Student: How can a binder grip a site where aromatic rings sit among acidic and basic side chains, mostly on loops? The target is the bacterial endolytic peptidoglycan transglycosylase RlpA: MVAAGGTAAIAKTEKGRASWYAMTSRTASGERANPNAMTAAHRRLKFGTRVKVTNKRNGRSVVVCINDRGPFVRGRIIDVTRAAAKELGFIRAGSVMVDVDVVGRETDGCA

The starting minibinder has 65 residues: GPNDWDYDYAVDLFSKTLKKPMTKKEKKEFKKFLKKRMKPGQGFQESVARFHYEKFLKAKAARQQ

Tutor: It has to cover greasy surface while giving buried polar groups partners. Every structure and outcome here is computed rather than measured, with effects judged by comparing predicted interfaces.

Student: Binder Phe14 rests on target Phe72, which binder Ala49 grazes. Assume Phe14Tyr+Ala49Arg is introduced. Is binding predicted to drop?

Tutor: Yes, it is predicted to drop, and no reliable pose emerges. Added polarity beside that ring may be unwelcome.

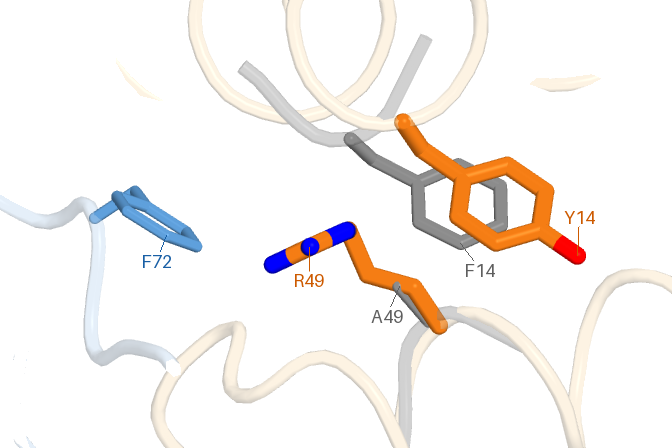
Phe14Tyr+Ala49Arg beside target Phe72, with old side chains gray, new ones orange and target residues blue. Only one of the repeated predictions is pictured each time, with dashes for its possible hydrogen bonds; the text goes by what most predictions agree on, which may be fewer bonds.

Student: Binder Ala10 touches target Phe72; binder Glu46 contacts target Ala28, Arg69 and Phe72, near acidic Asp68. Does Ala10Ser+Glu46Lys improve recognition?

Tutor: No, predicted recognition is about level, so the parent sequence stays. Ser10 hydrogen-bonds to Phe72's backbone, and Lys46 keeps the backbone bond to Arg69 but leaves Ala28. Binder Thr17 replaces Tyr9 against Phe72. These exchanges may cancel.

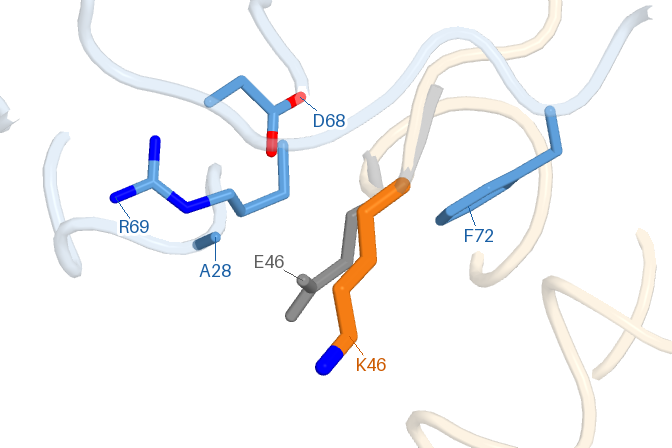
Glu46Lys with target Ala28, Asp68, Arg69 and Phe72.

Student: Binder Tyr9 lies against target Phe72, Val73 and Arg74, and binder Val48 against target Tyr21 and Met23. Gain, loss or no change from Tyr9Trp+Val48Trp?

Tutor: A predicted loss, with placement uncertain. Tryptophan may be too bulky at either position.

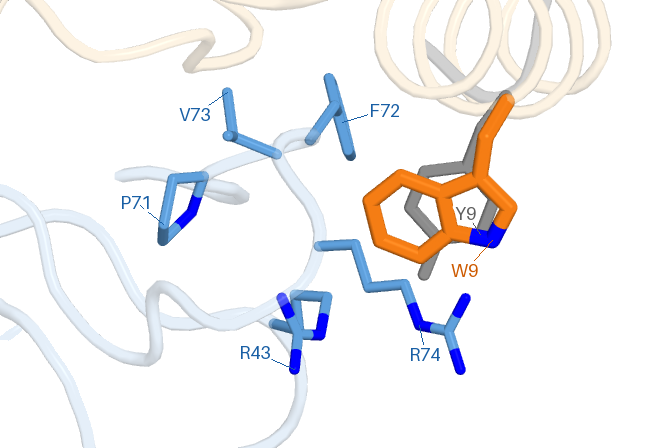
Tyr9Trp with target Phe72, Val73 and Arg74.

Student: Binder Ser47, in the third helix, hydrogen-bonds to target Ser25 and Asp68. Should Tyr9Gln+Ser47His, which also replaces that tyrosine, be avoided?

Tutor: Yes, modelled binding drops. The new contacts are unresolved, but histidine may not fit where the small hydroxyl meets Asp68.

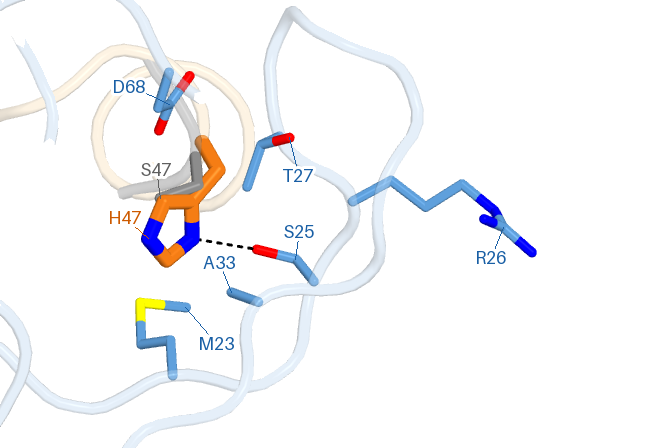
Ser47His with target Ser25, Thr27 and Asp68.

Student: Binder Arg50 skims target Arg26, while binder Phe14 meets target Phe72. Given Phe14Trp+Arg50Pro, is binding predicted to fall?

Tutor: Yes, it is predicted to fall, without a dependable pose. Proline could distort the third helix, or tryptophan could crowd Phe72.

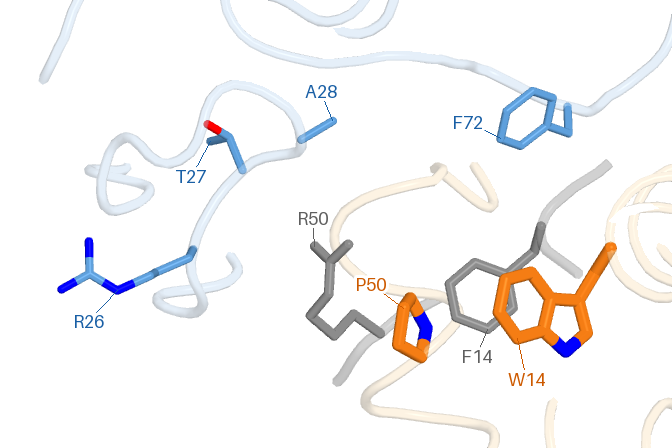
Phe14Trp+Arg50Pro with target Arg26 and Phe72.

Student: Binder loop residue Gln45 touches target Ala41, Asp68 and Asp79, just ahead of the binder's hydrogen-bonding Glu46 and Ser47. Does Gln45His+Glu46Lys+Ser47Asn confer better recognition?

Tutor: No, predicted recognition worsens and the docking is unclear. Lys46 is tolerated alongside Ser10, so suspicion falls more on positions 45 and 47.

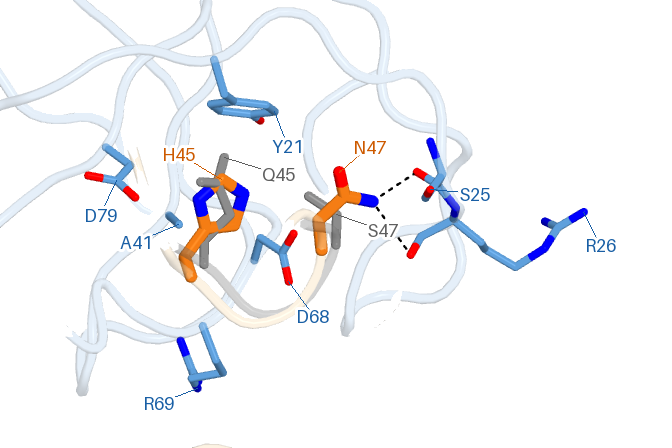
Gln45His+Ser47Asn with target Ser25, Ala41, Asp68 and Asp79.

Student: Phe14Arg+Arg50Met alters the neighbors of target Phe72 and Arg26. Gain, loss or no change?

Tutor: A computed loss, with no trustworthy geometry. Trading an aromatic ring for a charge may spoil packing around Phe72.

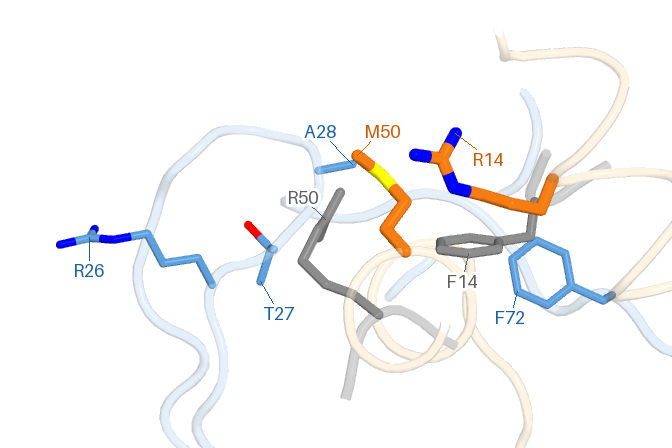
Phe14Arg+Arg50Met with target Arg26 and Phe72.

Student: Binder Ser47 bonds to target Asp68, and binder Val48 covers target Tyr21 and Met23. Should Ser47Ala+Val48Pro be avoided?

Tutor: Yes, binding is expected to weaken. The pose is uncertain, but alanine lacks the bonding hydroxyl, and proline may reshape the helix's start.

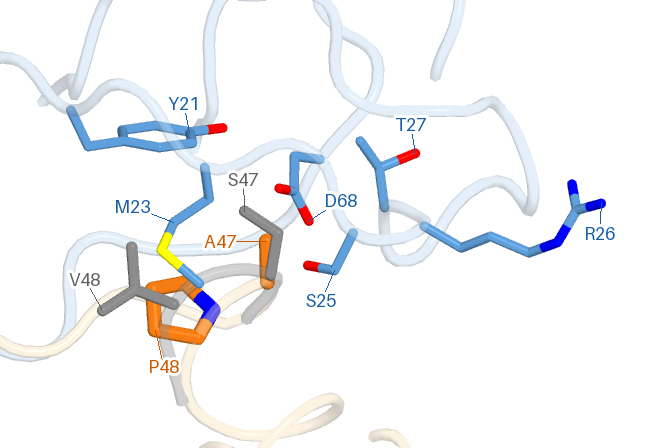
Ser47Ala+Val48Pro with target Tyr21, Met23 and Asp68.

Student: Suppose Phe14Ile+Glu46Gly+Ser47Arg replaces partners of target Phe72, Arg69 and Asp68. Is binding predicted to drop?

Tutor: Yes, the predicted drop is large, leaving no credible pose. Glycine may loosen the helix, and arginine may be too long despite complementing Asp68's charge.

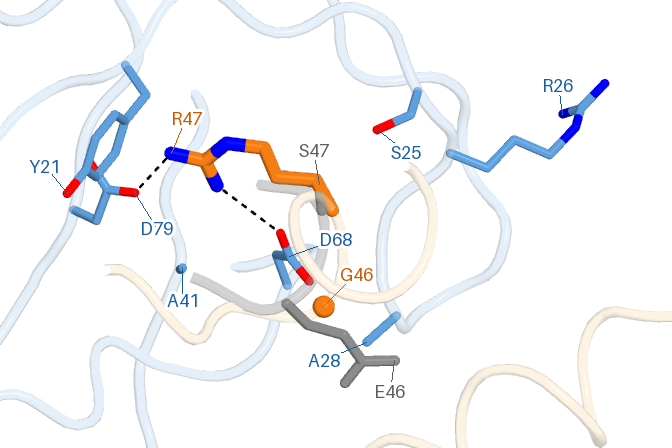
Glu46Gly+Ser47Arg with target Ser25, Ala28 and Asp68.

Student: Binder Leu13 and Phe14 both touch target Phe72, and binder Arg50 brushes target Arg26. Does Leu13Phe+Phe14Trp+Arg50His improve recognition?

Tutor: No, modelled recognition worsens. With contacts unresolved, crowding around Phe72 is only a plausible cause.

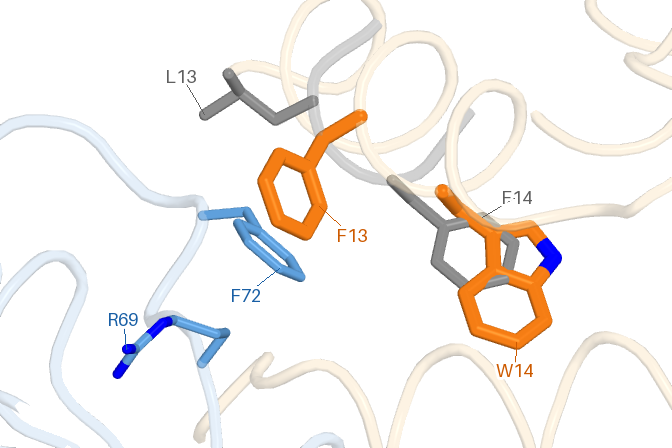
Leu13Phe+Phe14Trp with target Arg69 and Phe72.

Student: In the binder's first helix, Trp5 leans on target Arg74 and Leu13 on target Phe72. Gain, loss or no change from Trp5Glu+Leu13Ala?

Tutor: A predicted gain, and this variant becomes the parent sequence. Ala13 still touches Phe72, while Glu5 hardly reaches Arg74. Binder Pro2, Asp6 and Phe44 now meet target Val73, although binder Tyr9 leaves Arg74 and binder Phe14 leaves Phe72. Less bulk may let the helix settle differently, but neither mutation can be credited alone.

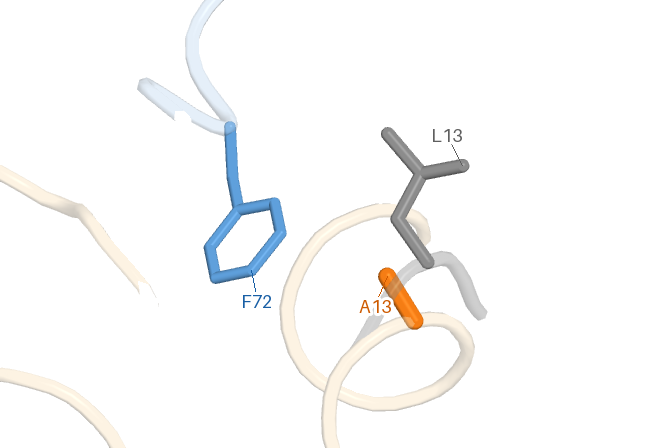
Leu13Ala beside target Phe72.

Student: Binder Tyr9 now touches target Phe72, and binder Phe51 target Met23. Binder Gln45 contacts target Tyr21 and Ala41 and hydrogen-bonds to Asp68. Should Tyr9Arg+Gln45Asn+Phe51Tyr be avoided?

Tutor: No, it greatly boosts predicted binding, and all three mutations join the parent sequence. Arg9 hydrogen-bonds to Phe72's backbone. The shorter Asn45 keeps Tyr21 and Ala41 but bonds to target Asp79 instead, while Tyr51 stays on Met23. Better placed hydrogen bonds may explain the joint gain, even though binder Arg50 now approaches the like charge of target Arg26.

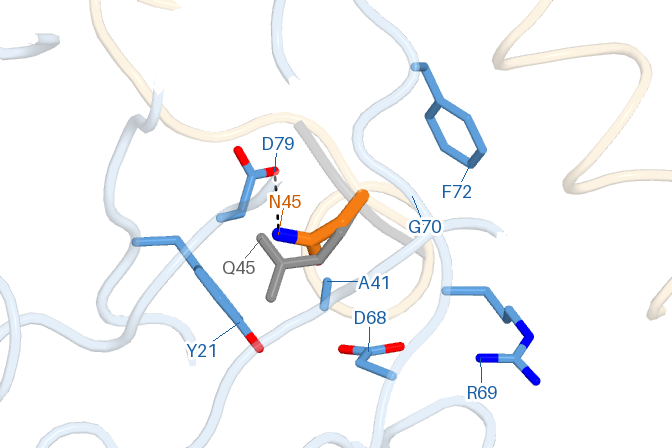
Gln45Asn with target Tyr21, Ala41, Asp68 and Asp79.

Student: Binder Asp6 touches target Val73 and bonds to Arg74's backbone. Binder Arg50 lies along target Ser25 and Arg26, bonding to the latter's backbone. Assume Asp6Gln+Arg50Glu is introduced. Is binding predicted to drop?

Tutor: Yes, it is predicted to drop steeply, with no reliable placement. Those backbone bonds may matter more than relieving repulsion between the arginines.

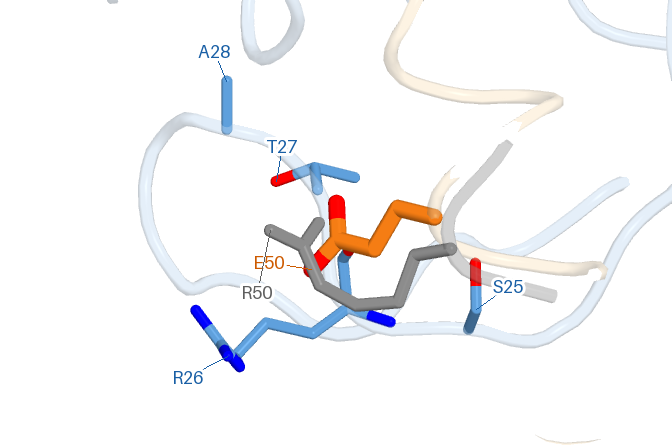
Arg50Glu laid onto the parent's pose, with target Ser25 and Arg26.

Student: Binder Asn45 bonds to target Asp79, binder Glu46 contacts target Ala28 and Arg69, and binder Ala49 grazes target Phe72. Does Asn45Asp+Glu46Gln+Ala49Thr improve recognition?

Tutor: No, predicted recognition is far worse. The arrangement is uncertain, but Asp45 would probably face Asp79 with a like charge and no side-chain hydrogen to donate.

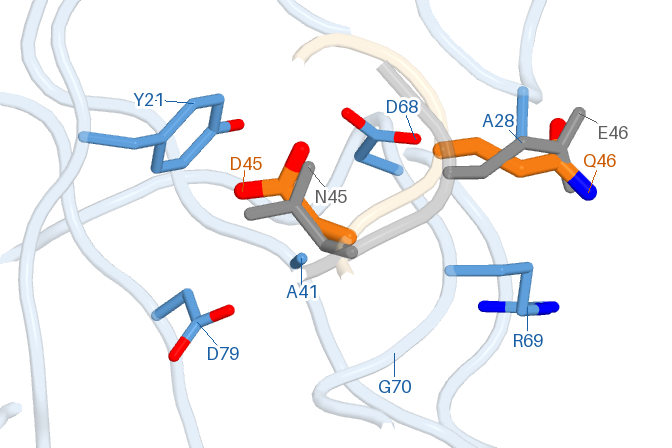
Asn45Asp+Glu46Gln laid onto the parent's pose, with target Ala28, Arg69 and Asp79.

Student: Binder Ala13 sits on target Phe72, and binder Arg50 holds target Ser25 and Arg26. Gain, loss or no change from Ala13Val+Arg50Gln?

Tutor: A large predicted loss. Val13 still meets Phe72, but Gln50 retains only Ser25. Losing the packing and backbone bond at Arg26 is a likely cause, though valine's bulk may contribute.

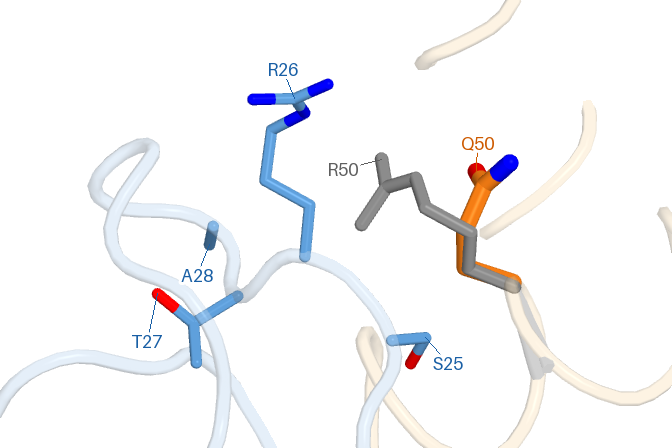
Arg50Gln with target Ser25 and Arg26.

Student: Binder Arg9 bonds to target Phe72's backbone. Binder Phe44 covers target Phe72 and Val73, and its backbone bonds to Phe72 and Asp79. Should Arg9Ile+Phe44Lys be avoided?

Tutor: Yes, computed binding drops sharply. Ile9 touches Phe72 and target Arg74 but loses the hydrogen bond. Lys44 keeps its backbone bonds, yet stops covering Phe72 and nears positive target Arg76. Binder Pro2 leaves Val73, and binder Asp6 loses its bond to Arg74. These costs apparently outweigh a new salt bridge from binder Glu5 to Arg74.

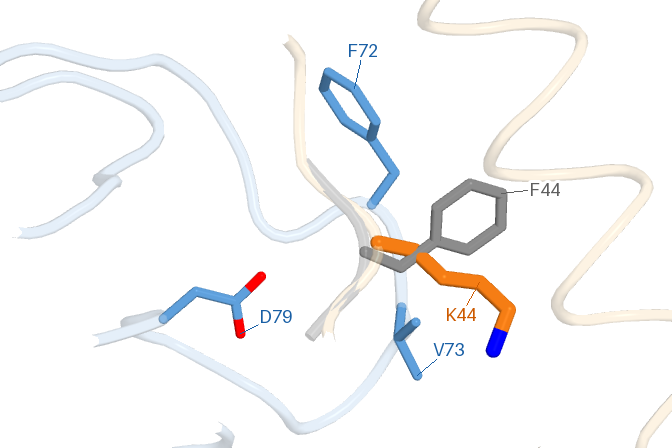
Phe44Lys with target Phe72, Val73 and Asp79.

Student: Suppose Asp6Ser+Asn45Glu replaces the hydrogen-bond partners of target Arg74 and Asp79. Is binding predicted to fall?

Tutor: Yes, it is predicted to fall a long way, without a settled pose. An acid facing Asp79 is again suspect, and serine may not reach Arg74.

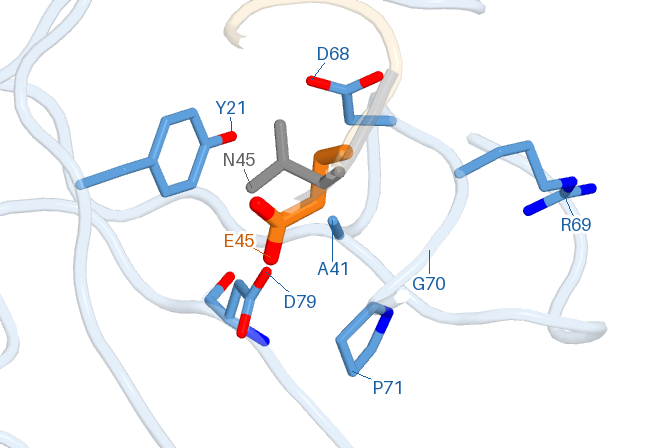
Asn45Glu laid onto the parent's pose, with target Tyr21, Asp68 and Asp79.

Student: Binder Ala10 touches target Phe72, and binder Ser47 still bonds to target Ser25 and Asp68. Does Ala10Val+Ser47Trp confer better recognition?

Tutor: No, modelled recognition worsens greatly. Contacts cannot be assigned, but either small residue may occupy a space too tight for its replacement.

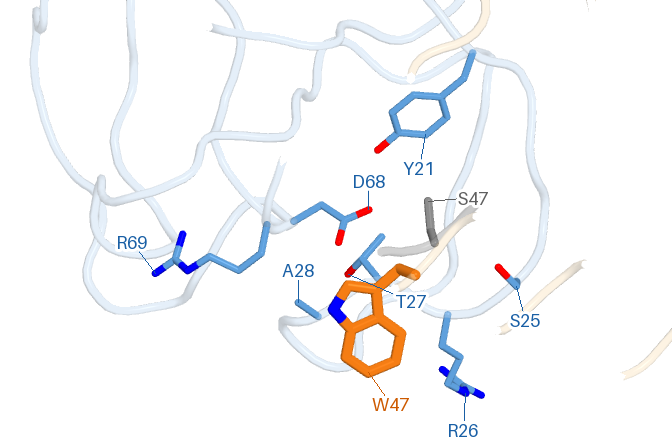
Ser47Trp with target Tyr21, Ser25 and Asp68.

Student: In the binder's loop, Phe44 covers target Phe72 and Val73, and Asn45 bonds to target Asp79. Gain, loss or no change from Phe44Gly+Asn45Pro?

Tutor: A large predicted loss, with no convincing pose. Both ring and side-chain amide disappear, and the loop probably changes shape.

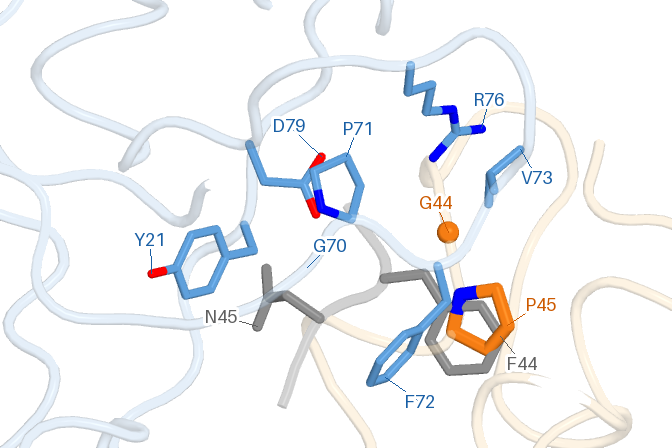
Phe44Gly+Asn45Pro laid onto the parent's pose, with target Phe72, Val73 and Asp79.

Student: Which variant ranks highest overall?

Tutor: Trp5Glu+Tyr9Arg+Leu13Ala+Gln45Asn+Phe51Tyr, which has a confidently modelled interface and is predicted to bind far better than the start: GPNDEDYDRAVDAFSKTLKKPMTKKEKKEFKKFLKKRMKPGQGFNESVARYHYEKFLKAKAARQQ

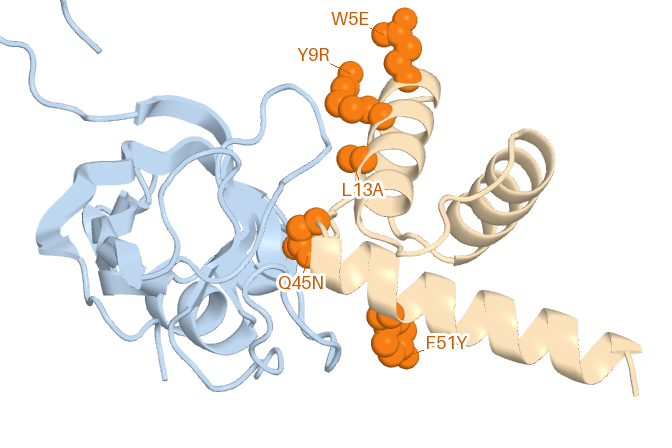
The whole final complex, with the target pale blue, the binder pale orange and side chains that differ from the start as orange spheres.

Student: What does this target want from a binder?

Tutor: The predictions favor nonpolar cover for target Phe72 and Val73, surrounded by hydrogen bonds to the target's backbone. On the binder, that means aromatic Phe44 and small Ala10 and Ala13, with Asp6, Arg9 and Arg50 reaching backbone groups. The binder's own backbone also contributes, pairing Gly43, Phe44 and Glu46 with target Trp20, Phe72 and Arg69.

They also favor compact, neutral donors, binder Asn45 and Ser47, facing target Asp79 and Asp68, with binder Val48 and Tyr51 covering the patch around target Met23. Because the mutations come in groups, each preference is an inference, but the predictions discourage acids at binder position 45, bulk at 47, proline in the contact loop or third helix, and giving up Phe44 or Arg50.